# Side-chain variants of a minibinder against an Enterobacter tail fiber assembly protein

The starting design is a 65-residue minibinder that rests three helices and a loop against a tail fiber assembly protein from Enterobacter. All structures and binding effects described here are model predictions, not experimental observations.

Target sequence: MKTTGIFKIYKPDNIQLEKDAEIIRENTGMDIIFLRDPNGELWHEAQYLFDKDTLKIAFDENDVIVMLSEDATFLNPVNCAVAEVKKDNVPAGVDESQTWMYRDGEIIPRIYTQDEFIAQAEAMKQQLMADTSSIIAPLQDAVDIGEATDAEVSSLHGWKKYRVLLNRVDISKAPDIEWPELPEDVA

Starting design: MAKRTRRELWRAYKEAKKELKEVYKELLAQGDDPDSPVMKLIQMAHKYGIGDPDGSKAIVEQLKQ

The two are predicted to dock like this:
Amino acid sequence: MKTTGIFKIYKPDNIQLEKDAEIIRENTGMDIIFLRDPNGELWHEAQYLFDKDTLKIAFDENDVIVMLSEDATFLNPVNCAVAEVKKDNVPAGVDESQTWMYRDGEIIPRIYTQDEFIAQAEAMKQQLMADTSSIIAPLQDAVDIGEATDAEVSSLHGWKKYRVLLNRVDISKAPDIEWPELPEDVA
Amino acid sequence: MAKRTRRELWRAYKEAKKELKEVYKELLAQGDDPDSPVMKLIQMAHKYGIGDPDGSKAIVEQLKQ
């Protein structure tokens, strides 16, 4: 079972690769992205060195699987290492959703760090704050121009209370966060 | 032009590479010379991971002319 180091973009110093890059630029208008791992493996060569009957996975510096293919030549492993796994050892439901990782020769469900839980919670808080502010804005406008209905005044109060509680959420306690309850619909 | 997300571009890249591989196999089965300039260009585009779907389609269209 082959495993590589992490491929990085590099500028080739090989005349043949430079000629190939020129041919591709002239005929497609695109530049070749050359990839090399820490051991000096070049992706345009290494892609052919895997067994045909394995699953190839590209995984990042945190071991998170971001790409997979039965044919390694379909991978574009920028900032990824590539490994192959026997198909019998592939868990059911493995996909490219970044909920899987490769560790110690095995594909396993992703294990999140505390910092990752905090980042997820921060993103959730920001989204909920933005959504809530979008709901509040037209209600506040109705109040400001003196045209709010009693239902709109009540709804505005509930959403503002929710936003106050939401802003106070301590994301450092992720994943054990108590999110405030959404206001009841008082239409 | 609308910018596609990185995930959308990567998905389009994979589809373009599959299409290039299929075209190469069809041309080879029809007796095309694998050392011809056009066949070499297809092999180079696949080998070097040319991921612009419009670029890959342009190569395929050149072959059909």

Binder helix 1 lies along target Met67, Phe74 and Asn76, with salt bridges to target Asp71 and Glu96. Helix 2 meets target Asp20, Ile23 and Asn27, while the following loop and helix 3 cover target Met30 and Thr28. Each design alters the parent sequence, meaning the best so far. Residues belong to the binder unless assigned to the target.

Design 1. The swap p.Tyr48His replaces a loop tyrosine that lies against target Leu17, Ile32, Phe34 and His44 and hydrogen-bonds to target Asp20. Next to the parent sequence, the variant is predicted to bind about equally well and is not kept. Histidine loses target Leu17 and Asp20, but its remaining ring contacts may suffice.

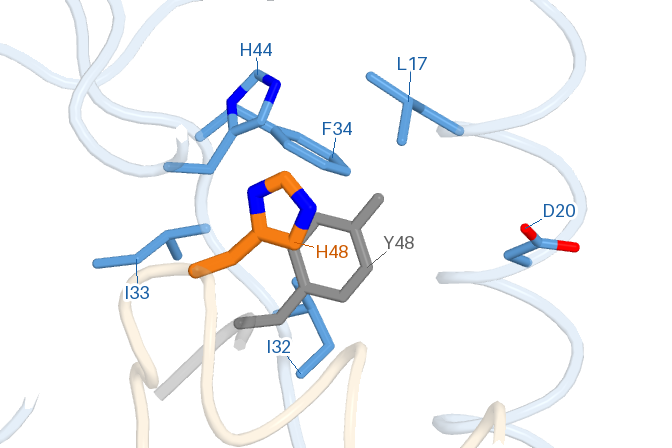
The p.Tyr48His site (old side chain gray, new orange) with target Leu17, Asp20, Ile32, Phe34 and His44 (blue). In every panel, a dashed line is a polar contact in that particular model; the text counts only contacts that most of the models share.

Design 2. Together, p.Lys17Leu and p.His46Arg change residues on helices 1 and 2 that both contact target Thr73 and Phe74. According to the prediction, the pair makes the binder worse at holding the target. No reliable pose emerges, so contacts cannot explain the decline.

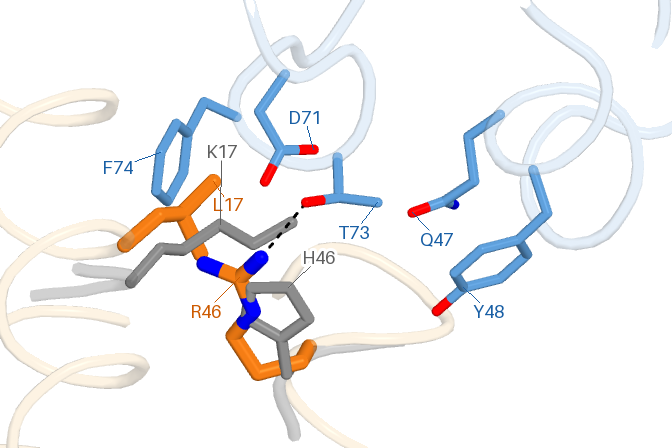
The p.Lys17Leu and p.His46Arg sites with target Thr73 and Phe74.

Design 3. In helix 3, p.Ser56Leu replaces a serine with no consistent target contact. With this swap, the binder likely ranks far above the parent sequence, and Leu56 is carried forward. Leucine only grazes target Met30, and Arg6 gains a hydrogen bond to the backbone of target Val78. These contacts seem too modest for the effect; leucine's greater helix propensity may contribute.

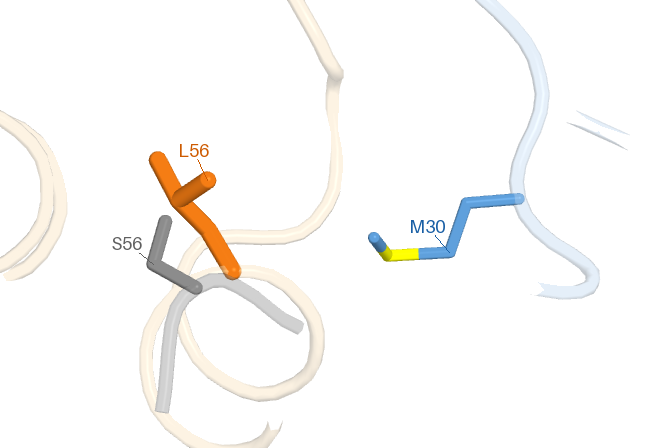
The p.Ser56Leu site beside target Met30, with the old binder superimposed on the new pose.

Design 4. In helix 2, p.Met44Trp enlarges a residue resting on target Asp20, Ile23 and Ile24. Incorporating it is expected to reduce affinity. Tryptophan retains both isoleucines but loses target Asp20, and His46 leaves target Thr73. A rigid ring may fit this target helix less well than flexible methionine.

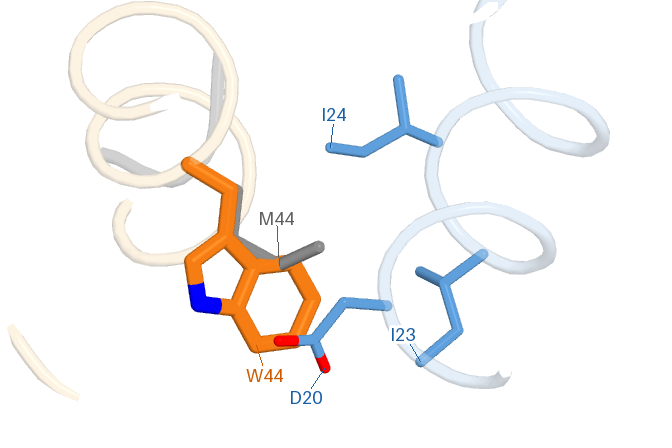
The p.Met44Trp site with target Asp20, Ile23 and Ile24.

Design 5. The swap p.Gly55Lys adds a side chain where helix 3 just brushes target Met30. The variant is modelled as binding about as well as the parent sequence, which stands. Lysine lies against target Met30 and hydrogen-bonds to the backbone of target Gly29, perhaps offset by Arg6 losing its bond to target Val78.

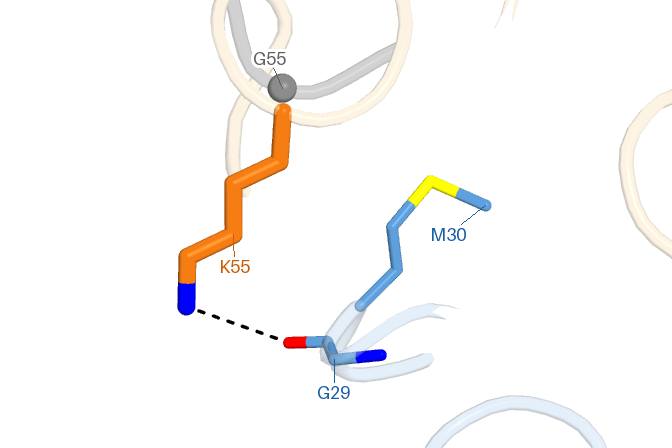
The p.Gly55Lys site with target Gly29 and Met30.

Design 6. The swap p.Gly51Leu replaces a loop glycine in marginal contact with target Asp31 and Ile33. According to the prediction, the binder holds the target no better or worse. Leucine reaches target Ile9 and Ile33 while His46 loses target Thr73, so gains and losses may cancel.

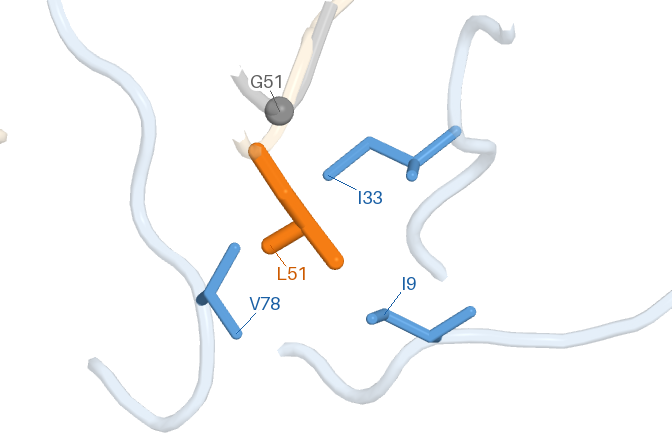
The p.Gly51Leu site with target Ile9 and Ile33.

Design 7. In helix 1, p.Arg7Leu removes a charge lying against target Glu96 and Ser97. With it, the binder likely ranks alongside the parent sequence. Leucine still touches target Glu96, suggesting that this charge is dispensable here.

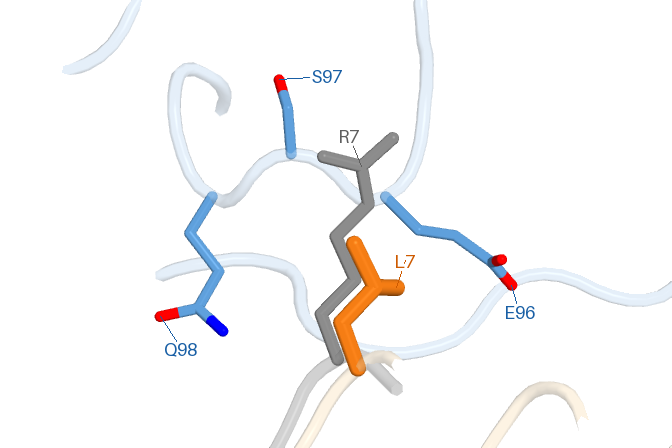
The p.Arg7Leu site with target Glu96 and Ser97.

Design 8. Both p.Trp10Ile and p.Lys14Trp alter helix 1. Trp10 contacts target Ala58, Val66, Met67, Asn76, Pro77 and Cys80; Lys14 touches target Met67 and Phe74 and bonds to target Glu96 and the backbone of target Leu68. Incorporating both is predicted to reduce affinity sharply. Ile10 keeps only target Val66 and Met67, and Trp14 only target Phe74. Losing the broad ring at position 10 is a plausible cause, although neither swap is isolated.

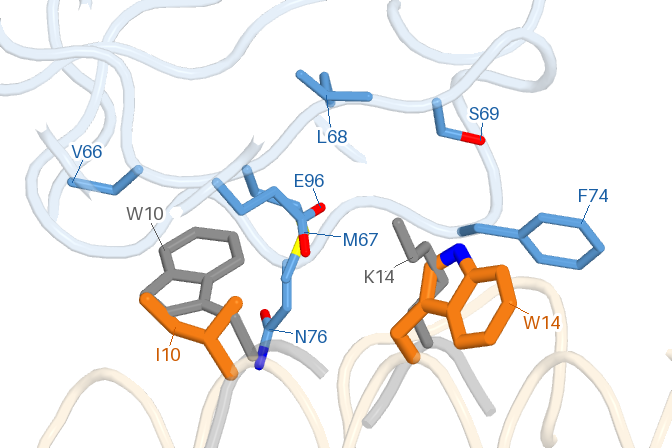
The p.Trp10Ile and p.Lys14Trp sites with target Val66, Met67, Phe74 and Glu96.

Design 9. Here p.Arg6Trp and p.Gly55Ile replace a helix 1 arginine bonded to the backbone of target Val78 and the glycine near target Met30. Next to the parent sequence, the variant is predicted to bind far worse. Trp6 trades that hydrogen bond for contact with target Val66, and Ile55 meets target Met30. Rearranged helix 1 contacts or a β-branched residue in helix 3 could be responsible.

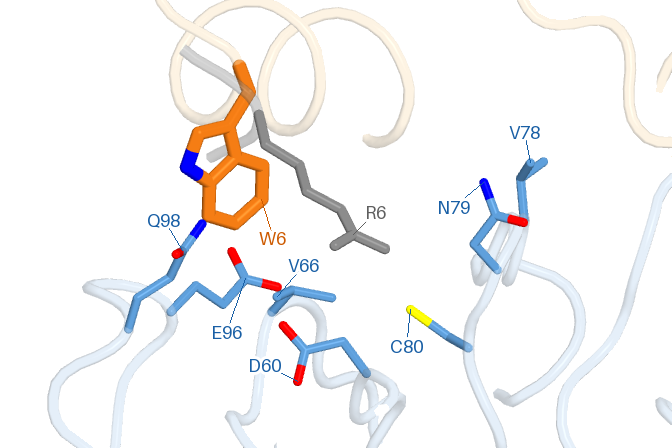
The p.Arg6Trp site with target Asp60, Val66 and Val78.

Design 10. The swaps p.Lys14Phe and p.Gly55Lys replace the lysine contacting target Met67, Leu68, Phe74 and Glu96 and the glycine beside target Met30. According to the prediction, they make the binder better at holding the target, and both are carried forward. Phe14 meets target Phe74, Lys55 lies on target Met30, and Arg7 now forms a salt bridge with target Glu96. Since p.Gly55Lys alone is neutral, the aromatic pairing probably helps, possibly in concert with Lys55.

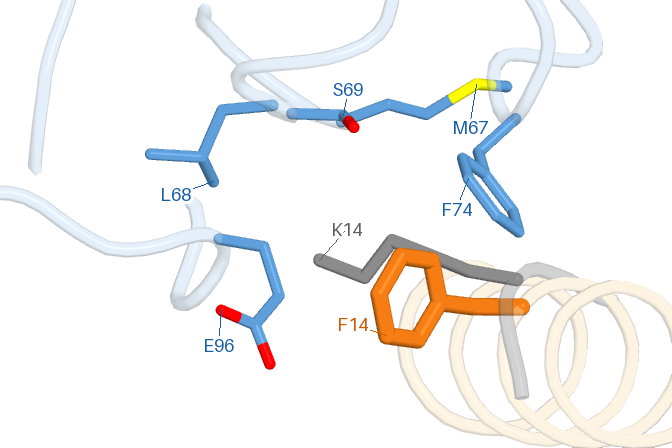
The p.Lys14Phe site with target Met67, Phe74 and Glu96.

Design 11. The swap p.Asp32Val changes a loop residue lacking any stable target contact. Incorporating it is not expected to alter affinity appreciably. Valine also stays clear of the target, which probably explains the indifference.

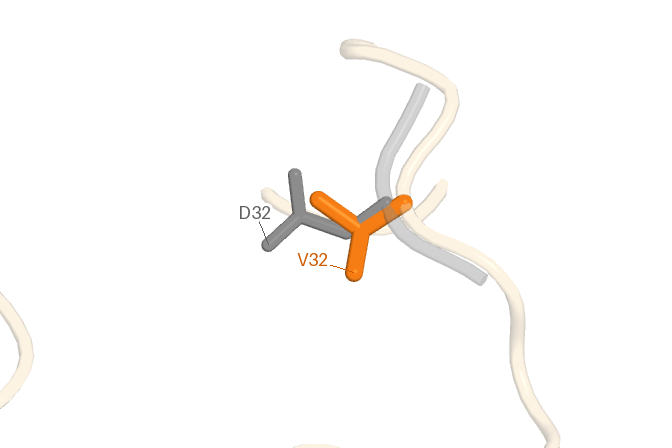
The p.Asp32Val site, with no target residue near enough to draw.

Design 12. In helix 1, p.Tyr13Phe and p.Lys18Ala trim a tyrosine on target Asn76 and a lysine skimming target Phe74. With both, the binder likely ranks far below the parent sequence. Phe13 and Ala18 rest on the same partners, while Arg7 loses its salt bridge to target Glu96. The contacts do not readily explain so large a drop.

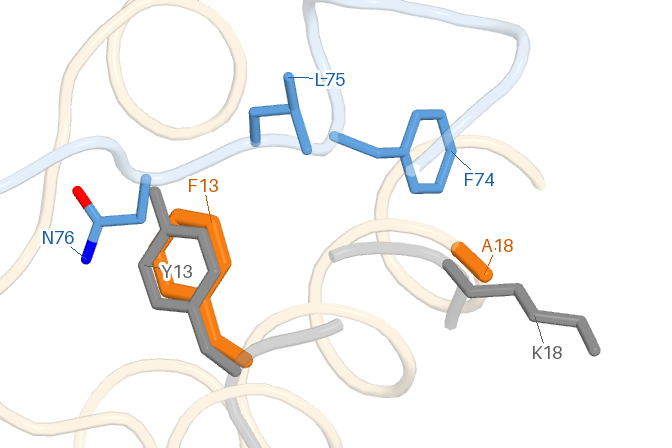
The p.Tyr13Phe and p.Lys18Ala sites with target Phe74 and Asn76.

Design 13. In helix 3, p.Ile59Phe replaces an isoleucine on target Thr28 and Met30. Next to the parent sequence, the variant is predicted to bind far better, and Phe59 is carried forward. The ring keeps both partners and may cover them more fully, as methionine pairs well with aromatics. Elsewhere, Tyr13, Phe14 and His46 gain contacts with target Phe74, Ser69 and Thr73, respectively.

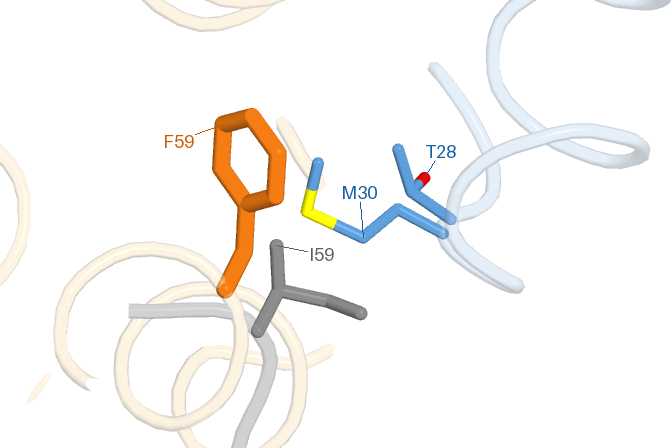
The p.Ile59Phe site with target Thr28 and Met30.

Design 14. In helix 2, p.Ala45Gln lengthens a residue lightly touching target Ile24 and Met30. According to the prediction, it makes the binder far worse at holding the target. Glutamine presses on target Met30, while helix 1 loses contacts with target Ser69 and Phe74. A larger polar group in this hydrophobic spot may shift the binder.

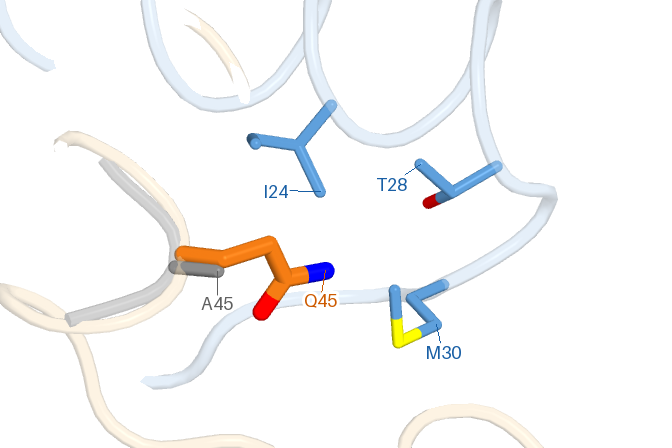
The p.Ala45Gln site with target Ile24, Thr28 and Met30.

Design 15. The swaps p.Gly49Leu and p.Phe59Leu change a loop glycine, backbone-bonded to target Ile33, and the ring on target Thr28 and Met30. With both, the binder likely ranks below the parent sequence. Leu49 keeps the bond and touches target Ile33, Leu35 and Asn76, but Leu59 loses target Met30, and Arg6 leaves target Asp60, Val66 and Gln98. The missing ring is a reasonable but unproven cause.

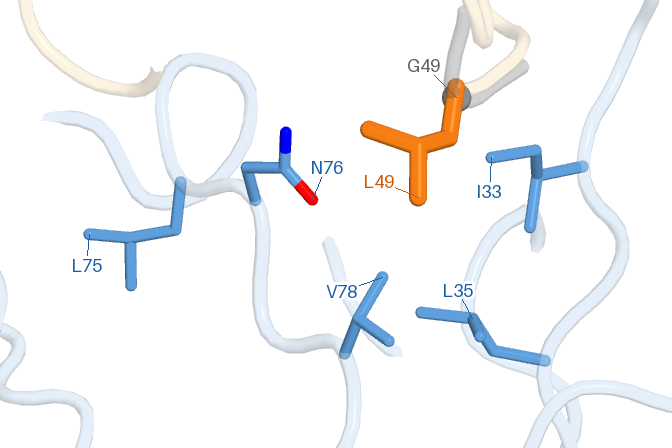
The p.Gly49Leu site with target Ile33, Leu35 and Asn76.

Design 16. The swap p.Arg6Tyr replaces an arginine that now pairs with target Asp60, touches target Val66 and hydrogen-bonds to target Gln98. Incorporating it is expected to leave affinity about unchanged. Tyrosine lies on target Val66 and Met67, perhaps compensating for the lost polar bonds.

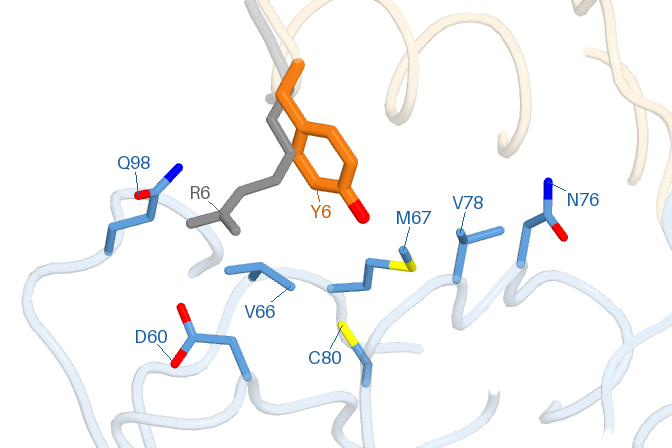
The p.Arg6Tyr site with target Asp60, Val66, Met67 and Gln98.

Design 17. The swap p.Gly49Ala adds a methyl group to the glycine bonded to target Ile33. Next to the parent sequence, the variant is modelled as binding about equally well. The backbone hydrogen bond persists, suggesting room for a small side chain.

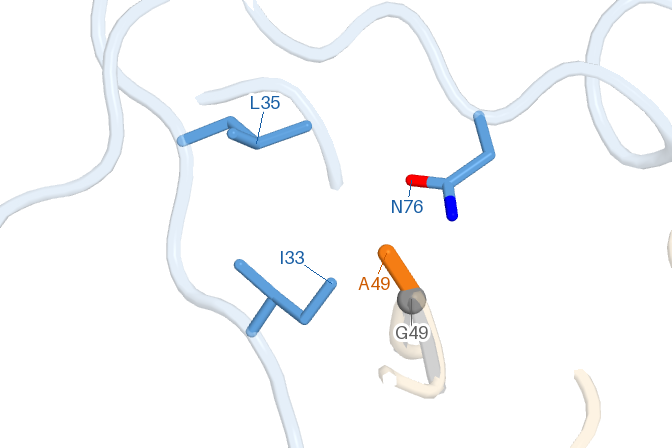
The p.Gly49Ala site with target Ile33, Leu35 and Asn76.

The best of the series is design 13, which carries p.Lys14Phe, p.Gly55Lys, p.Ser56Leu and p.Ile59Phe. It is predicted to bind far better than the starting design, through a confidently modelled interface.

Final design: MAKRTRRELWRAYFEAKKELKEVYKELLAQGDDPDSPVMKLIQMAHKYGIGDPDKLKAFVEQLKQ

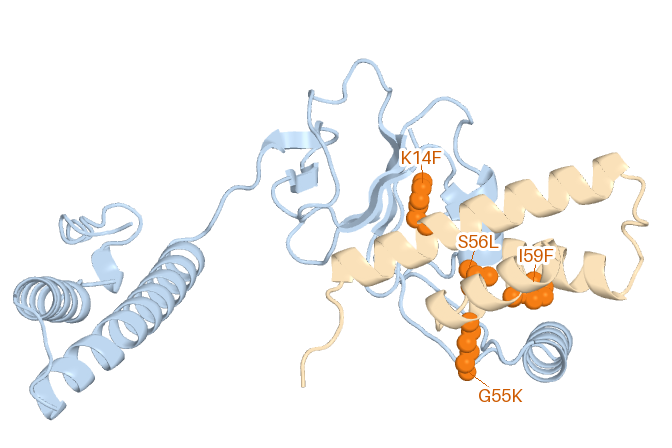
The final complex, with the target pale blue, the binder pale orange and side chains differing from the start as orange spheres.

Overall, the predictions favor hydrophobic cover around target Thr28 and Met30, supplied by leucine at binder position 56 and phenylalanine at 59. On helix 1 they favor aromatics: Phe14 against target Phe74 and, less certainly, Trp10 over target Met67. Between these patches, the loop sets a ring at position 48 against target Ile32, Phe34 and His44 and makes backbone hydrogen bonds to target Asp31 and Ile33. Positions 6, 7, 32, 48, 49, 51 and 55 each accept a single swap without clear benefit.

The predictions disfavor tryptophan in place of flexible Met44 and glutamine in place of small Ala45. They also disfavor the paired swaps tried at positions 17 and 46, 10 and 14, 6 and 55, 13 and 18, and 49 and 59, although neither member of any pair can be blamed alone.